Student: The target is a DUF370 domain-containing protein from Bacillota, with this sequence: MFLHIGDDVVVPTRDVIMILDLRTAGEGVATREFMEISRDEGYLTKVGEGEPKALVLTGERGYLTPISSLTLAGRSKSLLAG

The starting design is a 71-residue minibinder: GRLWILPLEPYGFLLFESDEPPPKEVKVKLKFPINLAVNLIREVLSKAGVEADVWREGDTITVRFKKPVSQ

Here is the predicted structure of the unmutated complex.
């Protein structure tokens, strides 16, 4: 199963750990430190154009997407429902 | 193992694989600076009111929920 996270980018659902709303969780000190260091070390990929709304965290990298965490939750539920 | 969603409103959600419903603990592997990832996960769970222990063992982070995860 794959989760679409913007443009033509999909990620395997098994690789996803956590999806964060950047407007709320992004204000946290630990979250900002994680993102700053991960960006500097090349682990963050920006998807699409515009202001990122969510961080999609996988085991190998994070994705900054303009698709909201709420929308991504709905997509994930649709993939997991029978 | 099956995939599960844990809502952490309004901060986001966890998506993880577990053989047991409801899961008591989740293990994930990361290539990121793993201590920073531990701090991130602890911060988000704490802000969402989810009581859990979070620690690192090598390249694996374990999240152990102190209360049953409820839907």
């Amino acid at each position: 199963m794959f989760l679409h996270i913007g443009d033509d980018v999909v990620v395997p659902t098994r690789d996803v750990i956590m999806i964060l709303d950047l407007r709320t969780a992004g204000e946290g000190v630990a979250t900002r430190e994680f993102m700053e260091i991960s960006r500097d070390e090349g682990y963050l990929t920006k998807v699409g154009e515009g202001e990122p709304k969510a961080l999609v965290l996988t085991g190998e990298r994070g994705y900054l997407t303009p698709i909201s965490s709420l929308t991504l939750a709905g997509r994930s539920k649709s993939l997991l429902a029978g | 193992g099956r995939l599960w969603i844990l809502p952490l409103e309004p901060y986001g959600f966890l998506l993880f694989e577990s053989d047991e419903p409801p899961p008591k603990e989740v293990k994930v592997k990361l290539k990121f600076p793993i201590n920073l990832a531990v701090n991130l996960i602890r911060e988000v769970l704490s802000k969402a009111g989810v009581e859990a222990d979070v620690w690192r063992e090598g390249d694996t982070i374990t999240v152990r929920f102190k209360k049953p995860v409820s839907q």

How do they meet?

Tutor: Every structure and binding effect here is computed, not measured. The binder's second strand pairs with a target strand, its Tyr11, Phe13 and Leu15 making backbone hydrogen bonds to target Asp21, Ile19 and Ile17. The binder's helix covers the target's hydrophobic Met18, Leu20 and Phe34, while its loop from Leu30 to Pro33 reaches target Tyr43 and Glu60.

Student: What would you expect with phenylalanine in place of the binder's Ile5?

Tutor: Expect roughly unchanged binding. On the first strand, Ile5 already rests against target Ser76, Lys77 and Leu80. The ring also reaches target Ala73, to no evident benefit, so the starting design remains the current lead.

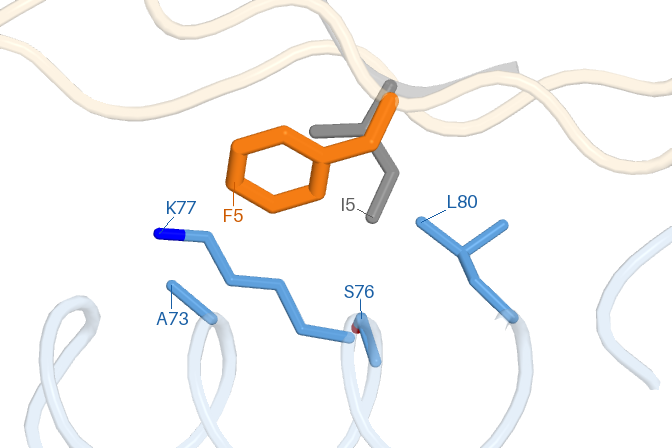
Phenylalanine (orange) in place of Ile5 (gray), with target Ala73, Ser76, Lys77 and Leu80 in blue. The close-ups each come from a single predicted structure, whose polar contacts are dashed; the description keeps to bonds found in a majority of the models.

Student: Is a mutant with tyrosine in place of Phe13 and proline in place of Lys29 worth synthesizing for tighter binding?

Tutor: Probably not; predicted binding looks unchanged. Tyr13 keeps the strand pairing but trades packing against target Ile19 and Leu72 for Ser69. Binder position 29 only grazes the target either way.

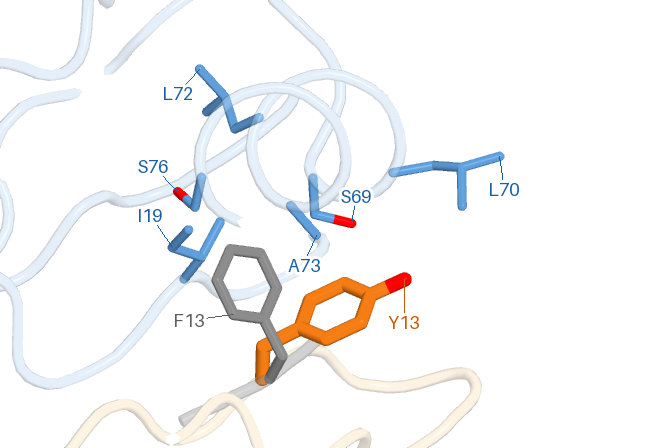
Tyrosine in place of Phe13, with target Ile19, Ser69, Leu72 and Ala73.

Student: Would aspartate in place of Glu17, with methionine in place of Lys47, be a step backward?

Tutor: No, the prediction is more like standing still. Either acid just brushes target Arg14. The binder's Lys47 skims target Thr24 and Gly28, and methionine skims Ala25 instead, so both positions stay peripheral.

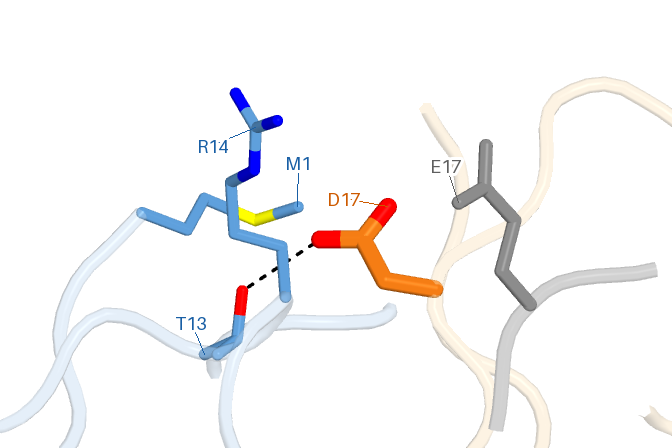
Aspartate in place of Glu17, with target Met1, Thr13 and Arg14.

Student: What should I expect from isoleucine in place of Val44 and arginine in place of Lys67?

Tutor: Expect about the same binding. The binder's Val44 already meets target Met18 and Leu20, and the longer isoleucine adds Ala25. Binder position 67 makes no lasting contact with either side chain.

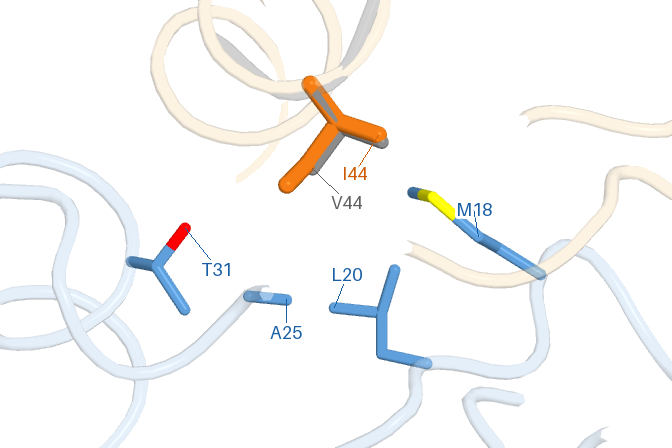
Isoleucine in place of Val44, with target Met18, Leu20 and Ala25.

Student: Is phenylalanine in place of Leu15 worth making?

Tutor: Yes, likely worth it, as predicted binding improves. Leucine touches target Thr13 and Val16. The ring gives up Thr13 but spreads across target Val16, Ile17, Ile19 and Ser76, with the backbone bond intact. It plausibly covers the hydrophobic surface beside the paired strands more fully. This mutant becomes the current lead.

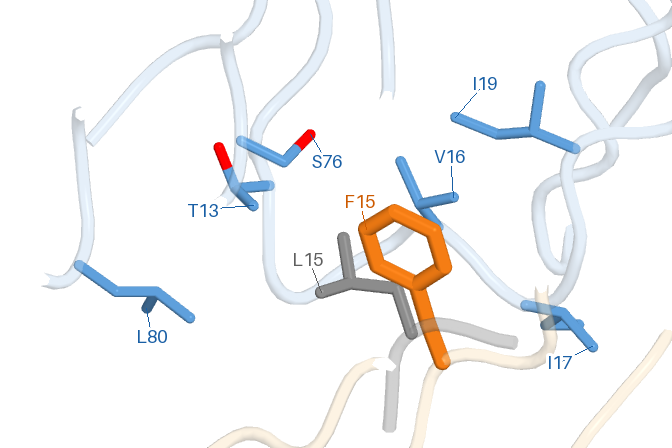
Phenylalanine in place of Leu15, with target Thr13, Val16, Ile17, Ile19 and Ser76.

Student: Would arginine in place of Phe32 set that lead back?

Tutor: No, it is predicted to hold level. In the binder's loop, Phe32 lies against target residues including Phe34, Tyr43 and Leu57, whereas arginine hardly reaches Tyr43. Binder Ile41 picks up target Met18, but the contacts don't really explain why losing so much packing is tolerated.

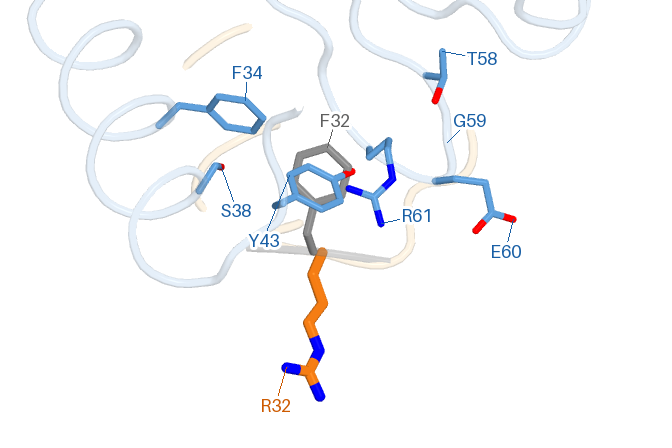
Arginine in place of Phe32, with target Phe34, Tyr43, Glu60 and Arg61.

Student: What would you expect from valine in place of Gly12 and serine in place of Leu40?

Tutor: Expect weaker binding, likely. From the binder's helix, Leu40 touches target Met18, Leu20, Thr31 and Phe34. Serine hydrogen-bonds to Thr31 but lets go of Met18 and Leu20, which binder Val12 now contacts. A small polar group may suit this greasy patch poorly, or valine may crowd it; the pair can't be separated.

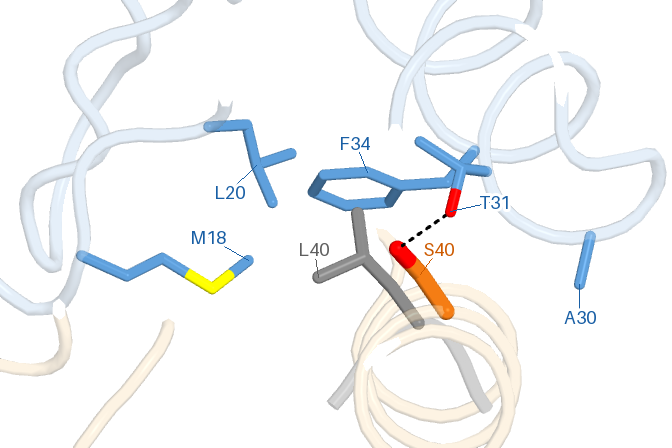
Serine in place of Leu40, with target Met18, Leu20, Thr31 and Phe34.

Student: Is tyrosine in place of Phe13 worth synthesizing on its own?

Tutor: Probably not; modelled binding stays level with the current lead. The backbone bond to target Ile19 persists, and the ring still lies on target Ser69 and Ala73, though it leaves Leu70. The added hydroxyl finds no evident partner.

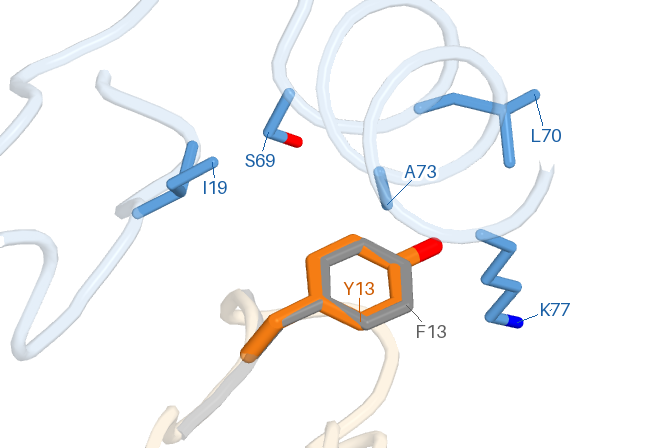
Tyrosine in place of Phe13, with target Ile19, Ser69, Leu70 and Ala73.

Student: Would proline in place of Phe13 and valine in place of Phe32 be a step backward?

Tutor: Yes, predicted binding worsens greatly. Pro13 retains a backbone bond to target Ile19 but loses Ser69 and Leu70, while Val32 loses target Gly59 and Glu60. A salt bridge from binder Glu17 to target Arg14 also goes. Since position 32 tolerates arginine, I suspect proline, which fits strands poorly, but neither replacement is isolated.

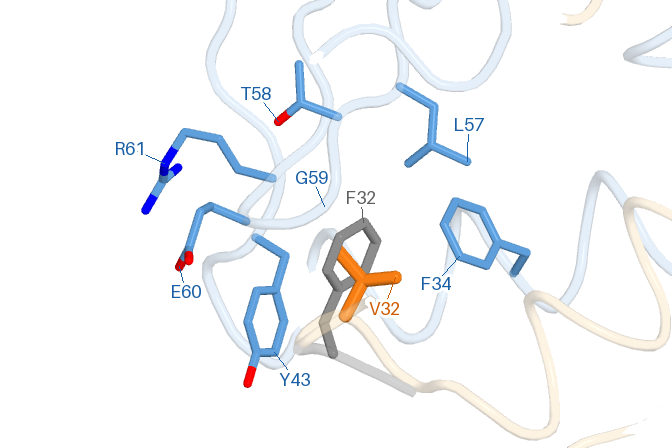
Valine in place of Phe32, with target Phe34, Tyr43, Leu57 and Arg61.

Student: What would you expect with glutamate in place of Leu30?

Tutor: Expect binding to weaken. The binder's Leu30 leans on target Ile17. Glutamate keeps that contact and adds target Gly59, but putting a charge against a hydrophobic side chain probably costs more in lost hydration than it returns.

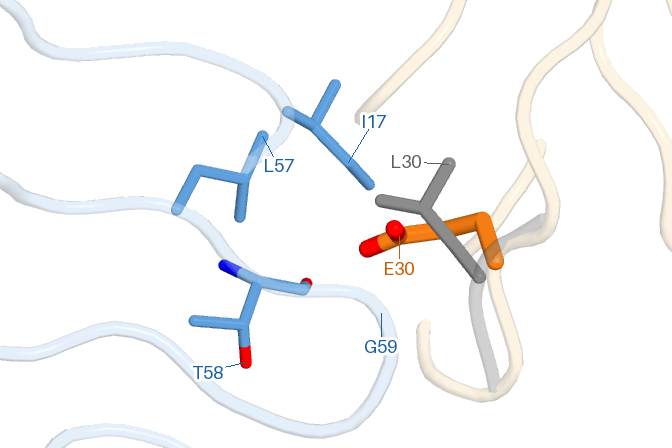
Glutamate in place of Leu30, with target Ile17, Leu57 and Gly59.

Student: Is lysine in place of Gly12, with aspartate in place of Ile41, worth making?

Tutor: No, it is predicted to bind far worse. Lys12 reaches target Leu20, and Asp41, like isoleucine here, only grazes target Met18. Binder Pro10, Tyr11 and Val44 lose packing against target Thr24, Ala25 and Met18, respectively. Both replacements bring charge to a hydrophobic region, so either could be responsible.

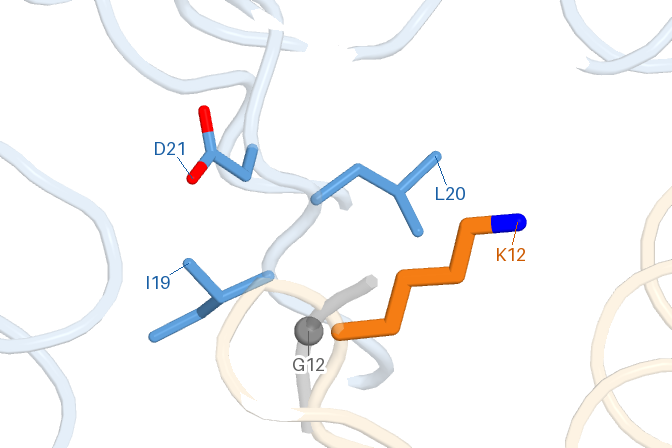
Lysine in place of Gly12, with target Ile19, Leu20 and Asp21.

Student: Would tyrosine in place of Phe13, with methionine in place of Leu40, be a step backward?

Tutor: No, a predicted step forward. Tyr13 keeps phenylalanine's contacts, and Met40 holds target Met18, Thr31 and Phe34 while leaving Leu20. The binder's loop gains contacts with target Ser38, Tyr43 and Gly59. Tyrosine alone is neutral, which points to methionine or the combination; its flexible chain may let the helix and loop settle better. Both replacements join the current lead.

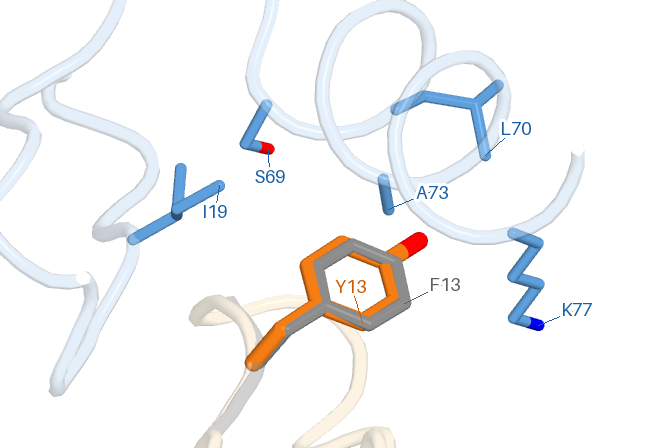
Tyrosine in place of Phe13, with target Ile19, Ser69, Leu70 and Ala73.

Student: What would valine in place of Ala37 and alanine in place of Lys47 do?

Tutor: Expect weaker binding, likely. Val37 still meets target Phe34, and Ala47 loses lysine's faint touch on target Gly28. The binder's loop sheds a hydrogen bond to target Tyr43 and packing against Ser38 and Ile37. Valine's bulk may nudge the loop away, though either replacement could matter.

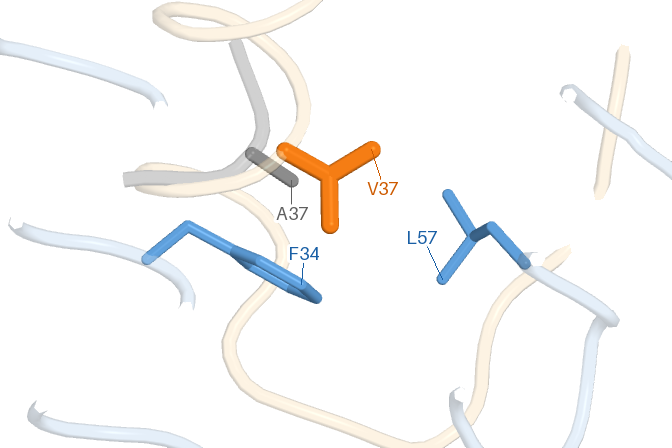
Valine in place of Ala37, with target Phe34 and Leu57.

Student: Is a mutant with lysine in place of Gly1 and threonine in place of Lys47 worth synthesizing?

Tutor: No, it is expected to bind worse. The original residues brush target Arg14 and Gly28, respectively, and neither newcomer holds a contact. Binder Tyr11 gains a hydrogen bond to target Gly28, while binder Val44 leaves target Leu20. Threonine is less comfortable in helices, but the contacts give no clear cause.

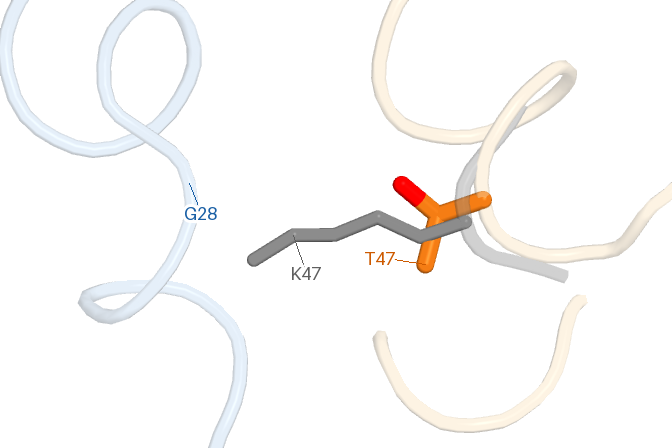
Threonine in place of Lys47, with target Gly28.

Student: Would tyrosine in place of Val28 lose ground?

Tutor: No, computed binding stands still. Either side chain reaches from the binder's third strand to target Ile17, so the larger ring finds nothing new. Binder Leu30 slips off target Gly59, and the current lead stays.

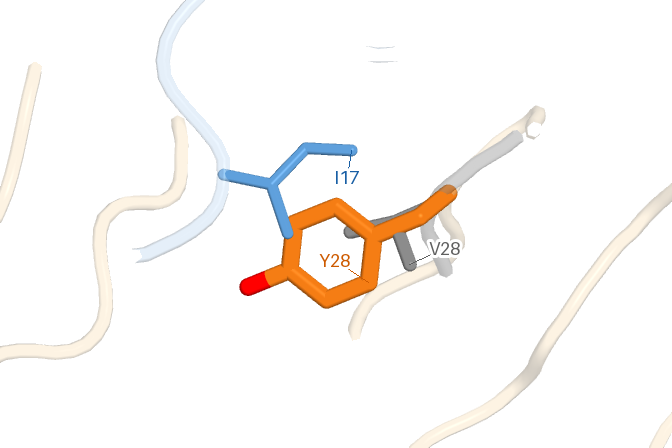
Tyrosine in place of Val28, with target Ile17.

Student: What would you expect with histidine in place of Pro33?

Tutor: Expect stronger binding, probably. Proline touches target Ile37 and Tyr43; histidine keeps both and adds Phe34, Ser38 and Glu41 along the target's helix. Binder Leu30 also reaches target Leu57, though some other contacts lapse, including binder Met40 with target Met18. A polar ring plausibly suits this partly oily, partly polar surface. This mutant is now the current lead.

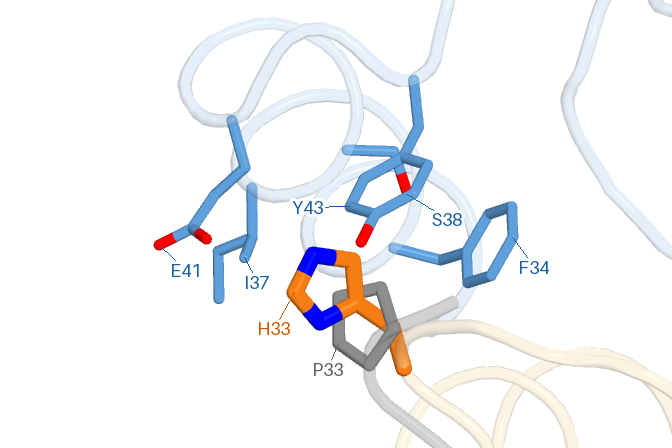
Histidine in place of Pro33, with target Phe34, Ile37, Ser38, Glu41 and Tyr43.

Student: Is proline in place of Lys29, with asparagine in place of His33, worth making?

Tutor: Probably not; predicted binding looks unchanged. Asn33 gives up target Ile37 and Tyr43 but stays on Phe34 and hydrogen-bonds to Ser38 and Glu41, so polar bonds may compensate for lost packing. Binder position 29 remains marginal.

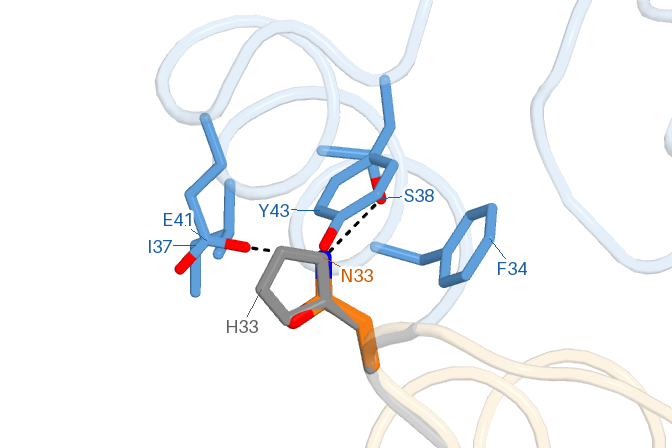
Asparagine in place of His33, with target Phe34, Ser38 and Glu41.

Student: Would tyrosine in place of Phe32 be a step backward?

Tutor: No, more like standing still in the prediction. Tyrosine hydrogen-bonds to the backbone of target Thr58, Arg61 and Gly62, but both it and binder Leu30 lose target Leu57. The new bonds may merely replace ones made with water.

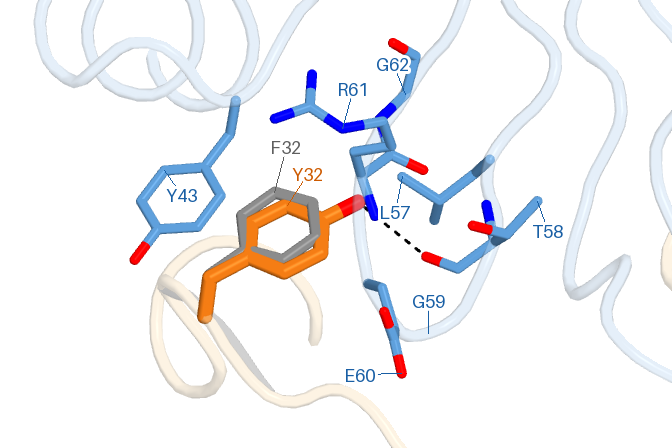
Tyrosine in place of Phe32, with target Leu57, Thr58, Arg61 and Gly62.

Student: Which design comes out best overall?

Tutor: The one carrying Tyr13, Phe15, His33 and Met40, which is predicted to bind far better than the start, with a confidently modelled interface: GRLWILPLEPYGYLFFESDEPPPKEVKVKLKFHINLAVNMIREVLSKAGVEADVWREGDTITVRFKKPVSQ

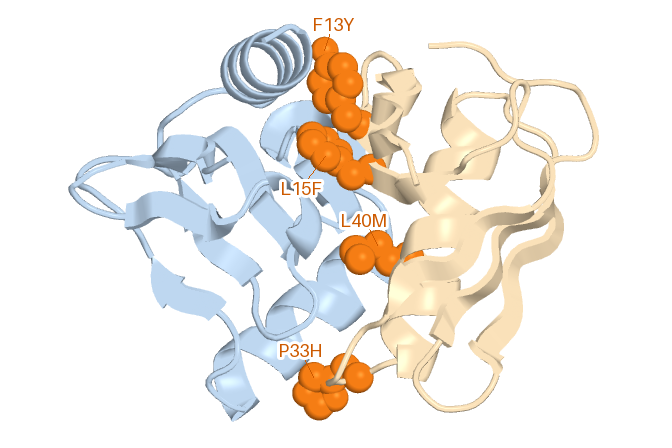
The whole final complex, with the target pale blue, the binder pale orange and the side chains that differ from the start as orange spheres.

Student: So what does this target want from a binder?

Tutor: The predictions favor a paired strand through binder positions 11, 13 and 15, with phenylalanine at 15 and either phenylalanine or tyrosine at 13. They favor a hydrophobic helix face over target Met18, Leu20 and Phe34: methionine at 40, at least alongside Tyr13, isoleucine at 41, and valine or isoleucine at 44. In the binder's loop, they prefer leucine at 30 and a residue at 33 that reaches target Ser38 and Glu41, as histidine and asparagine do; position 32 is more permissive. The best design also retains Lys31's salt bridge to target Glu60 and Glu43's hydrogen bonds to target Val29 through Thr31, though no mutant tests those binder residues.

The predictions argue against an acid at binder position 30. Less certainly, because the evidence comes from paired replacements, they discourage enlarging Gly12 or Ala37, proline at 13, serine at 40, aspartate at 41, and alanine or threonine at 47.